The target is the N-terminal SAM-like domain of a phage integrase from Actinomycetes.

Target sequence: MPLLDLDQLTADVSHIWAGFLRDWDRSLRSANYPETTRYNYLLAAVQLARYLAEHSPDPDADAAAEDPTEVTKAHVESFQAWMIETRSASTALNKHKGLQQFFK

Starting binder, an 80-residue minibinder: SDEAFRRILSRLDSDDFDDDSIREVADEIEESGLYDSFSDAELAMIAIMLLFKSPGQSDEASDAAEAVQRELRRALRRRR

This is the structural model for those sequences.
């Protein structure tokens, strides 16, 4: 079974986000990135989309939750702050190589 | 192209990423007309990654990353 299952990964994001994530995976495959790296990048993006839909206090976050081209600097900064505040040290340590690469 | 996309992602993902890295990515995107070389999804990914990498850099680099993201977003809207 492949580690990366796009149907499962994108099940709870918008139709537009899901389309972009599939195209991102295609581009990453063409650039010869391994499955674990592609999974970590796509998961980070899904976590951003979920945050914008479910946890962002910003009233314009709904547009960015629907469409990745509407993501702004403020959205990303808010997400990073939320992740730091809410994530446990053990969870961060166990899951973070790809996320840390993508996020910093 | 695949090579250009990988080159940009490698620079964004570098352990020695700094203010100059942001400017180098911006220059590569703009100077060769690479907007036409990248799909909408690739451009959106690059734009989002630039925004993730700008915190912790100087105010000038952060402003440059945001300016690139605005230009990419404008280009994506025109292409759709």

The structures here are models, and whether a mutation strengthened, weakened or left binding alone was judged by computation, not at the bench.

The first design changed Ser10 to Asp and Met45 to Lys in the starting binder, the first parent. Ser10, on binder helix 1, only grazed target Tyr33, while Met45, on helix 3, packed against target Trp24, Leu28 and Tyr41. The predicted effect was strongly negative, and the parent stayed. The model gave no reliable placement for this variant, so its new contacts can't be read. A likely reason is that Lys45 put a charge where a nonpolar side chain had sat among nonpolar and aromatic residues.

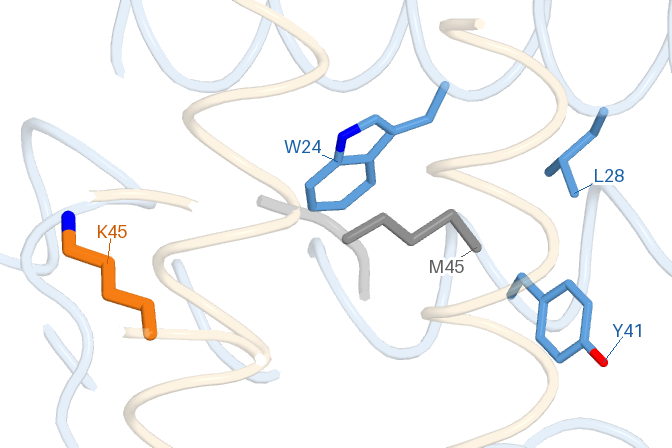
Met45 to Lys on the binder, laid onto the earlier design's pose, with the old side chain gray, the new one orange and target Trp24, Leu28 and Tyr41 blue. Dashes in these pictures mark polar contacts in a single prediction; only those that persist from model to model count as bonds in the text.

Next came Ala41 to Glu, Glu66 to Pro and Leu76 to Tyr. Ala41, on binder helix 3, packed on target Asp23 and Trp24, and its backbone hydrogen-bonded to Trp24. On helix 4, Glu66 lay against target Lys73 and Leu76 against target Thr69. This design was far inferior by the score, so the parent was kept. Again no trustworthy pose emerged. Glu41 would have brought negative charge toward target Asp23, and proline tends to disrupt helices; either could have contributed.

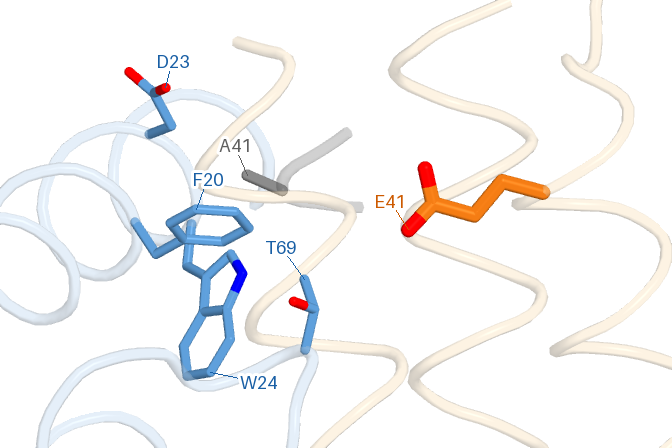
Ala41 to Glu on the binder, laid onto the earlier design's pose, near target Phe20, Asp23, Trp24 and Thr69.

Another design took the same parent and made four mutations: Phe5 to Trp and Arg6 to Lys on helix 1, and Ala44 to Leu and Ile48 to Tyr on helix 3. Phe5 had packed on target Ser27. Arg6 had hydrogen-bonded to the backbone of target Ala31 and packed on Ala31 and Tyr33. Ala44 had touched target Phe20, and Ile48 had covered target Trp24 and Val71. The set was predicted to destabilize the complex badly, and it was dropped. Without a dependable pose, the blame can't be divided, though three of the four side chains grew and may have crowded the interface.

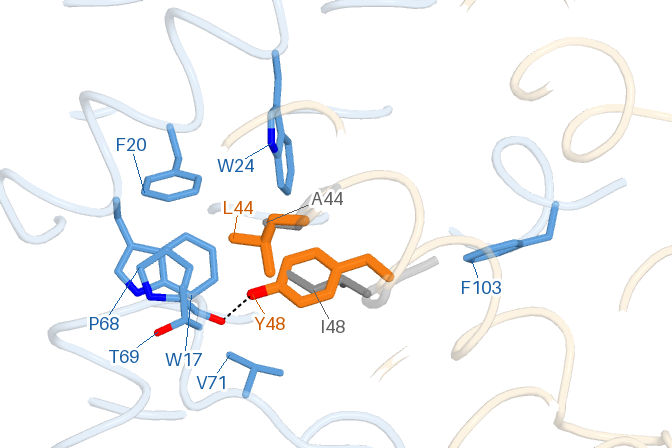
Ile48 to Tyr and Ala44 to Leu on the binder, near target Trp17, Phe20, Trp24, Pro68, Thr69, Val71 and Phe103.

The following design combined Leu9 to Trp on helix 1, Asp40 to Met and Lys53 to Tyr on helix 3, and Glu66 to Leu on helix 4. Leu9 packed on target Tyr33 and Glu66 on target Lys73; Asp40 and Lys53 made only marginal contact, with target Phe20 and Lys104. Predicted affinity decreased sharply, leaving the parent in place. The binding pose was too uncertain to show new contacts. Trp9 is much bulkier than leucine and may not have fitted beside Tyr33.

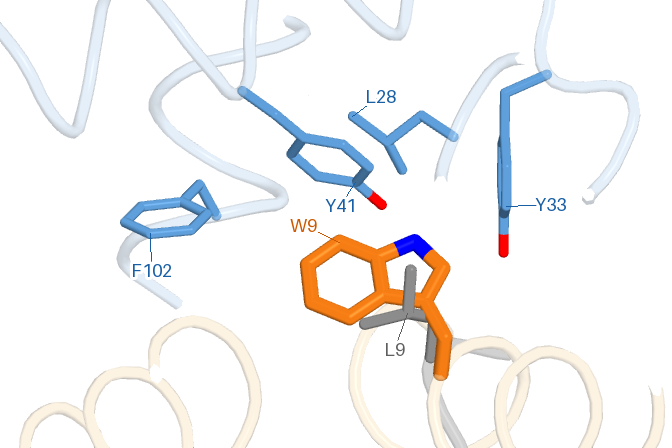
Leu9 to Trp on the binder, laid onto the earlier design's pose, near target Leu28, Tyr33, Tyr41 and Phe102.

Then Asp2 became Leu and Ala41 became Tyr. Asp2, on helix 1, rested on target Ser30; Ala41 had the contacts with target Asp23 and Trp24 already described. The pair was expected to hurt binding severely, and the parent survived. No firm pose was available. Tyrosine is far larger than alanine, so a lack of room at position 41 is a reasonable guess.

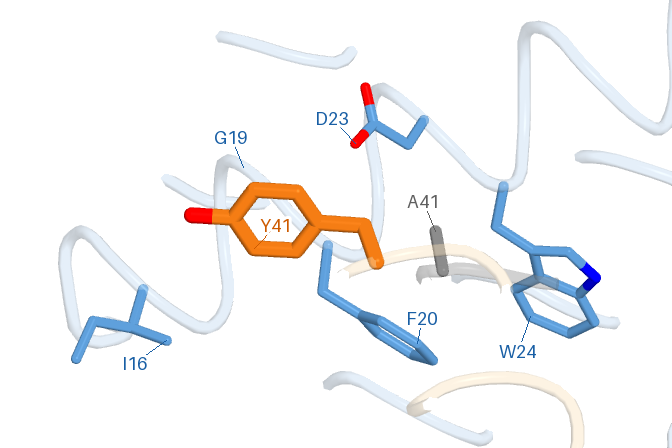
Ala41 to Tyr on the binder, near target Ile16, Gly19, Phe20, Asp23 and Trp24.

The next design carried Asp13 to Glu on helix 1, Met45 to Gln on helix 3 and Gln69 to Met on helix 4. Asp13 hydrogen-bonded to target Tyr41, Met45 packed on target Trp24, Leu28 and Tyr41, and Gln69 hydrogen-bonded to the backbone of target Val71. By the score this was far inferior, and the parent remained. The model didn't settle on an interface. Gln45 is uncharged but still polar, which probably suited that nonpolar surface poorly.

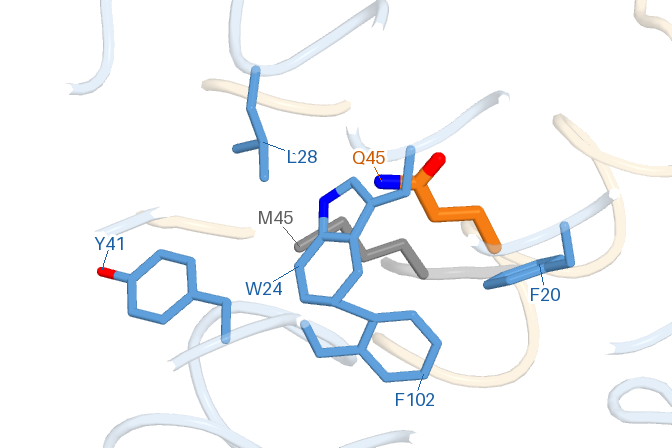
Met45 to Gln on the binder, near target Phe20, Trp24, Leu28, Tyr41 and Phe102.

Ala44 to Leu was then tried with only one partner, Leu76 to Ile on helix 4. Ala44 touched target Phe20, and Leu76 packed on target Thr69. The predicted effect was positive, so both mutations were carried forward in a new parent. Leu44 reached target Phe20, Trp24, Pro68 and Thr69, whereas Ile76 now barely met Thr69. The larger nonpolar side chain at 44 plausibly helped, even though the binder's Arg80 lost its salt bridge with target Asp67.

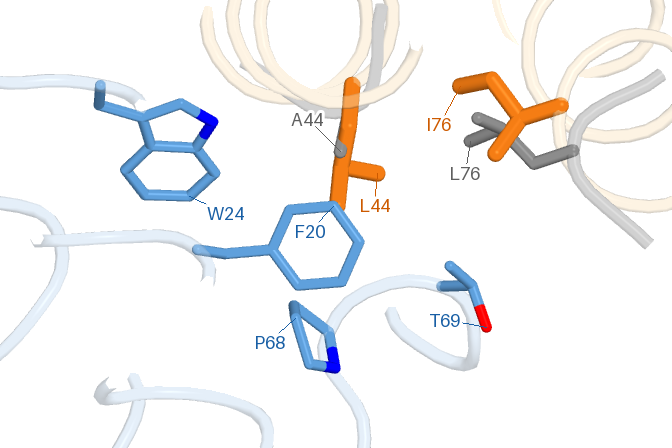
Ala44 to Leu and Leu76 to Ile on the binder, near target Phe20, Trp24, Pro68 and Thr69.

From that parent, one design made Arg23 to Glu on helix 2, Leu44 back to Ala on helix 3, and Asp59 to Glu and Ala75 to Pro on helix 4. Leu44 held the four contacts just listed; the other three residues had no lasting contact with the target. Predicted affinity decreased, and the parent was retained. Ala44 kept only target Phe20, and the other three positions still touched nothing steadily. The lost nonpolar packing fits the result, but a proline within helix 4 clouds it.

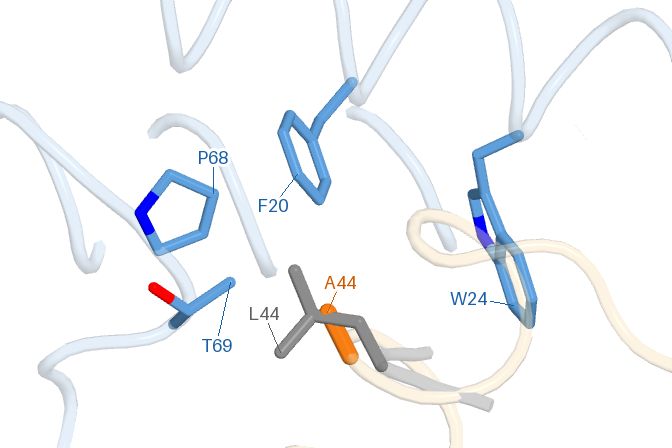
Leu44 to Ala on the binder, near target Phe20, Trp24, Pro68 and Thr69.

Ser10 to Asp returned in the next design, with Ile29 to Leu on helix 2, Pro55 to Ala in a loop and Asp59 to Glu on helix 4. Ser10 grazed target Tyr33, Pro55 packed on target Glu77 and Gln80, and Ile29 and Asp59 had no steady target contact. This one was superior by the score and became the parent. Asp10 both hydrogen-bonded to and packed on Tyr33, while Ala55 barely reached Gln80. The new polar contact with Tyr33 is the likeliest contributor, though the other mutations can't be excluded.

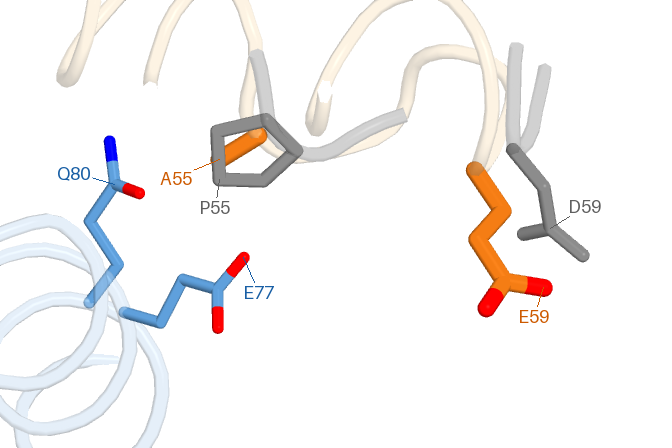
Pro55 to Ala and Asp59 to Glu on the binder, near target Glu77 and Gln80.

Four mutations followed: Leu44 to Ala, Met45 to Ile and Phe52 to Leu on helix 3, and Glu66 to Ile on helix 4. Leu44 and Met45 covered their usual target residues. Phe52 packed on target Leu48, Val76, Phe79 and Gln80, with its backbone hydrogen-bonded to Gln80, and Glu66 formed a salt bridge with target Lys73. The complex was predicted to be heavily destabilized, and the parent stood. No pose could be relied on. Leu52 gave up an aromatic ring and Ala44 gave up bulk, so reduced packing is a fair inference.

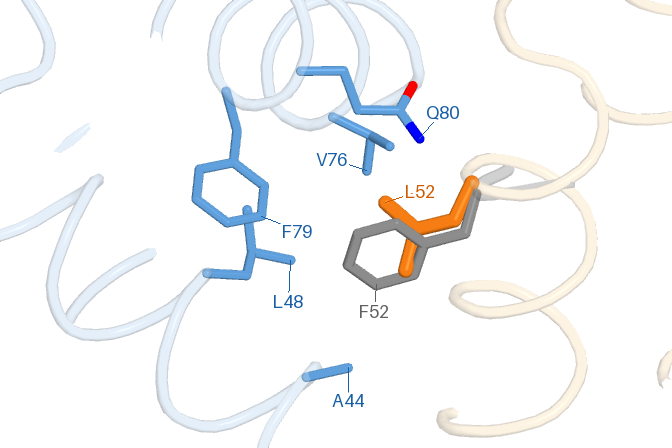
Phe52 to Leu on the binder, laid onto the earlier design's pose, near target Ala44, Leu48, Val76, Phe79 and Gln80.

A further design changed Leu9 to Ile on helix 1, Gln57 to Leu in a loop and Ala75 to Ile on helix 4. Leu9 packed on target Tyr33; the other two had no steady target contact. The mutations were expected to help, and all three passed into the new parent. Ile9 packed on both Tyr33 and Tyr41 of the target, although the binder's Met49 lost its packing on Tyr41. A nonpolar residue of similar size evidently suited this spot in the model, but its share of the gain is unknown.

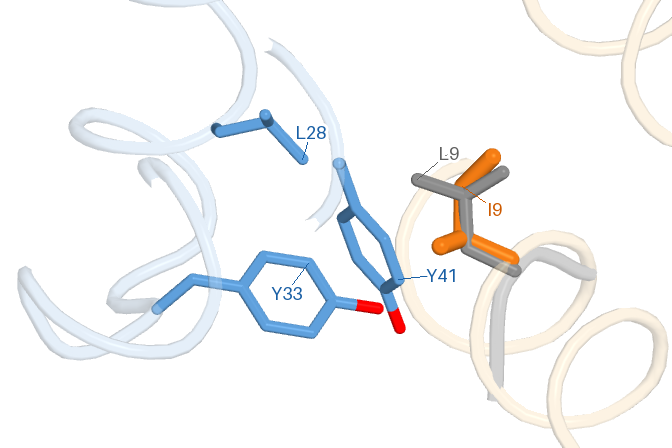
Leu9 to Ile on the binder, near target Leu28, Tyr33 and Tyr41.

Next were Ser39 to Thr in a loop, Met45 to Asn on helix 3, Arg77 to His on helix 4 and Arg80 to Tyr in the final loop. Ser39 brushed target Ser27, and Met45 packed on target Trp24. Arg77 hydrogen-bonded to the backbone of target Thr69 and formed a salt bridge with target Glu70; Arg80 had no steady contact. The design was inferior by the score, and the parent held. Asn45 still packed on Trp24, but His77 only skimmed Thr69 and Glu70. Histidine is often uncharged, so a weaker pairing with Glu70 may explain part of the loss.

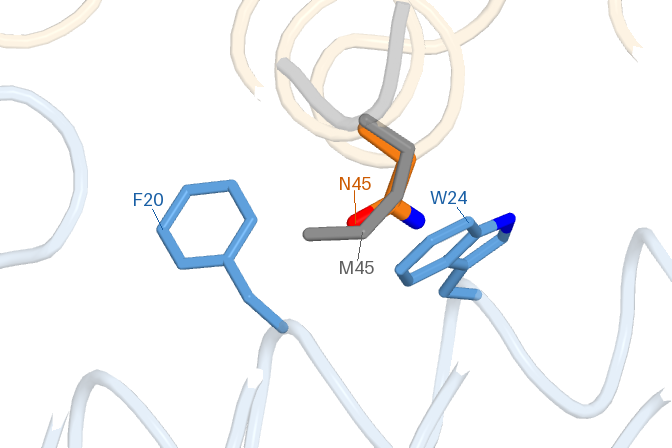
Met45 to Asn on the binder, near target Phe20 and Trp24.

Then came Phe5 to Ile, Ala41 to Val and Ser62 to Asp, on helices 1, 3 and 4. Phe5 packed on target Ser27 and Leu28, Ala41 on target Phe20 and Asp23, and Ser62 hydrogen-bonded to target Lys73. The predicted effect was strongly negative, so the parent was unchanged. Ile5 scarcely touched target Ala31, while Val41 kept its neighbors and added Trp24. Asp62 gained a salt bridge with Lys73 but sat close to target Glu77. The loss of Phe5's aromatic packing is one plausible cause.

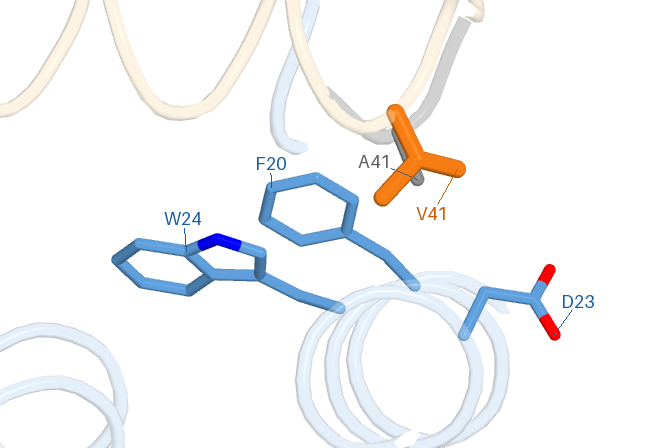
Ala41 to Val on the binder, near target Phe20, Asp23 and Trp24.

Gln69 to Met was tried again, now with Glu31 to Ser on helix 2 and Asp40 to Ser on helix 3. Gln69 hydrogen-bonded to the backbone of target Val71, Asp40 brushed target Phe20, and Glu31 had no steady contact. Predicted affinity increased, and the trio was carried forward. Met69 exchanged its hydrogen bond for packing on target Thr69 and Val71, and the binder's Arg73 gained a hydrogen bond to the backbone of Val71. Those additions may have offset the lost polar contact.

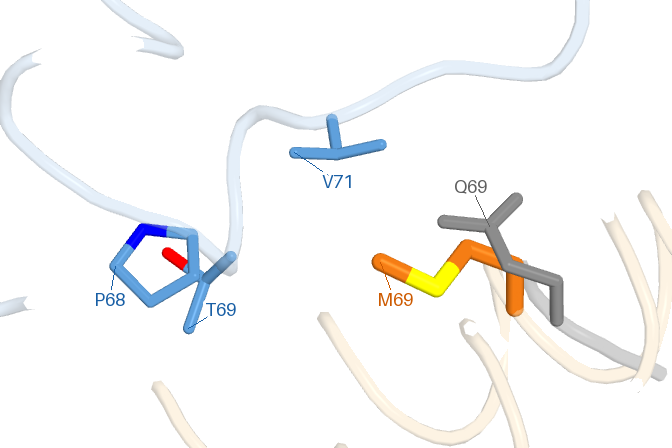
Gln69 to Met on the binder, near target Pro68, Thr69 and Val71.

The next design paired Ser21 to Asp on helix 2 with Glu42 to Gln and Ala47 to Gly on helix 3. Glu42 hydrogen-bonded to and packed on target Ser27; neither Ser21 nor Ala47 had a steady contact. This combination was predicted to stabilize the complex and became the parent. Gln42 kept the packing but not the hydrogen bond, and the binder's Ser62 gained a hydrogen bond to target Glu77. The contacts don't clearly account for the improvement.

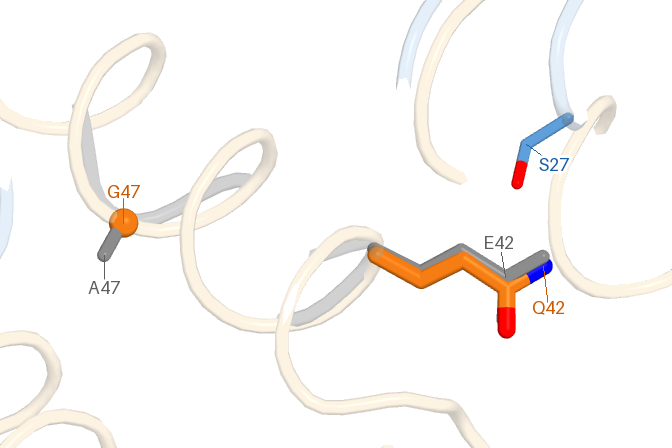
Glu42 to Gln and Ala47 to Gly on the binder, near target Ser27.

Arg6 to Lys, Leu51 to Met and Glu66 to Ile were tested next, on helices 1, 3 and 4. Arg6 packed on target Ala31 and Tyr33 and hydrogen-bonded to the backbone of Ala31 and Asn32; its own backbone also bonded to Tyr33. Leu51 packed on target Thr72, Lys73 and Val76, and Glu66 on Lys73. The predicted effect was essentially neutral, so the parent was kept. Lys6 retained only its Tyr33 contacts, Met51 added target Val71, and Ile66 still covered Lys73. Gains and losses may have roughly cancelled.

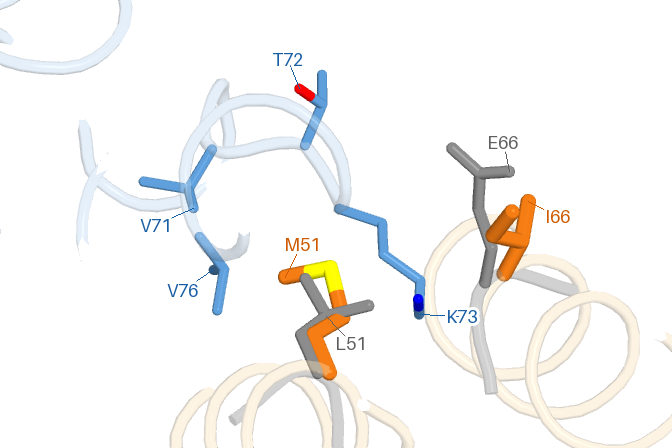
Leu51 to Met and Glu66 to Ile on the binder, near target Val71, Thr72, Lys73 and Val76.

Another design made Phe52 to Tyr on helix 3 and Arg80 to Trp in the final loop. Phe52 packed on target Leu48, Val76 and Phe79, with a backbone hydrogen bond to Gln80; Arg80 held a salt bridge with target Asp67. The pair was expected to hurt, and the parent remained. Tyr52 lost Leu48 but picked up target Gln80 and Met83, while Trp80 had no steady contact. Trp80 can't replace arginine's charge, so the missing salt bridge is a likely factor.

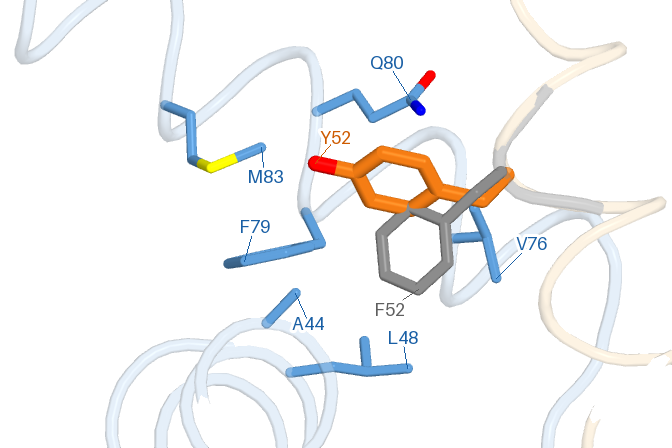
Phe52 to Tyr on the binder, near target Ala44, Leu48, Val76, Phe79, Gln80 and Met83.

Met49 to Val and Ser62 to Trp, on helices 3 and 4, were also tried together. Met49 just reached target Tyr41; Ser62 hydrogen-bonded to target Lys73 and Glu77 and packed on Lys73. By the score the result was inferior, and the parent was not replaced. Val49 made no steady contact, and Trp62 kept only the packing on Lys73. Losing a small polar residue between two charged ones probably mattered.

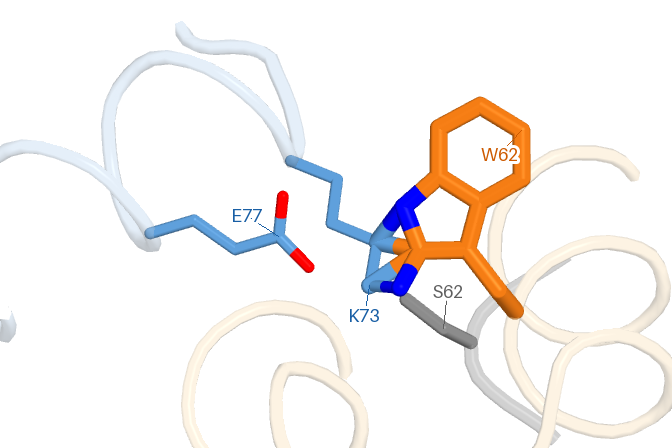
Ser62 to Trp on the binder, near target Lys73 and Glu77.

The best design overall was therefore the one that introduced Asp21, Gln42 and Gly47 on top of the earlier accepted mutations. It was predicted to be far superior to the starting binder.

Final design: SDEAFRRIIDRLDSDDFDDDDIREVADELESSGLYDSFSSAQLLMIGIMLLFKSAGLSEEASDAAEAVMRELRRIIRRRR

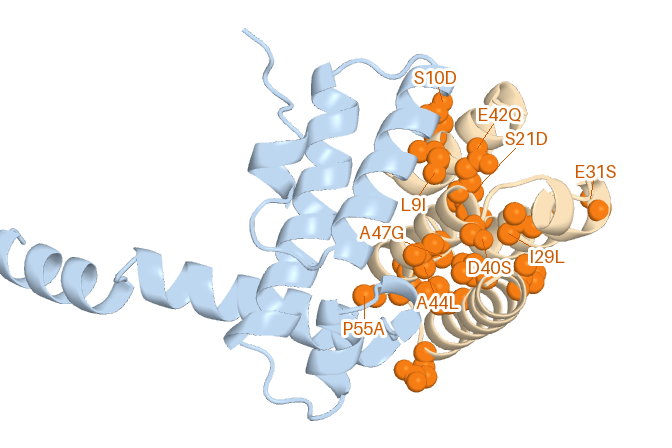
The whole final complex, with the target pale blue, the binder pale orange and the side chains that differ from the start as orange spheres.

For this target, the predictions favor a nonpolar strip on binder helix 3, flanked by polar and charged contacts from helices 1 and 4. Leu44, Met45, Ile48, Leu51 and Phe52 carry the strip, facing target Phe20, Trp24, Leu28, Leu48 and Val76. Position 44 seems to want bulk: leucine arrived in a better design, and both designs that reverted it to alanine did worse, always with other mutations present. At 45, Lys, Gln, Asn and Ile all appeared in losing designs, so methionine is the safe choice. Keep an aromatic at 52, with phenylalanine the favored one, and keep alanine at 41, where Glu, Tyr and Val all came with losses.

On helix 1, Phe5 fared better than Trp or Ile, position 9 accepted Leu or Ile but not clearly Trp, and Asp10 and Asp13 suit the target's Tyr33 and Tyr41. On helix 4, a small polar Ser62 serves target Lys73 and Glu77, and Arg77 pairs with Glu70. Arg80 can pair with Asp67, though that contact came and went. Position 66 looks more tolerant, since isoleucine there was neutral in one set. Avoid charge or extra polarity at 45, large side chains at 41, and proline in helix 4. Nearly every lesson rests on mutations made together, so each deserves a test on its own.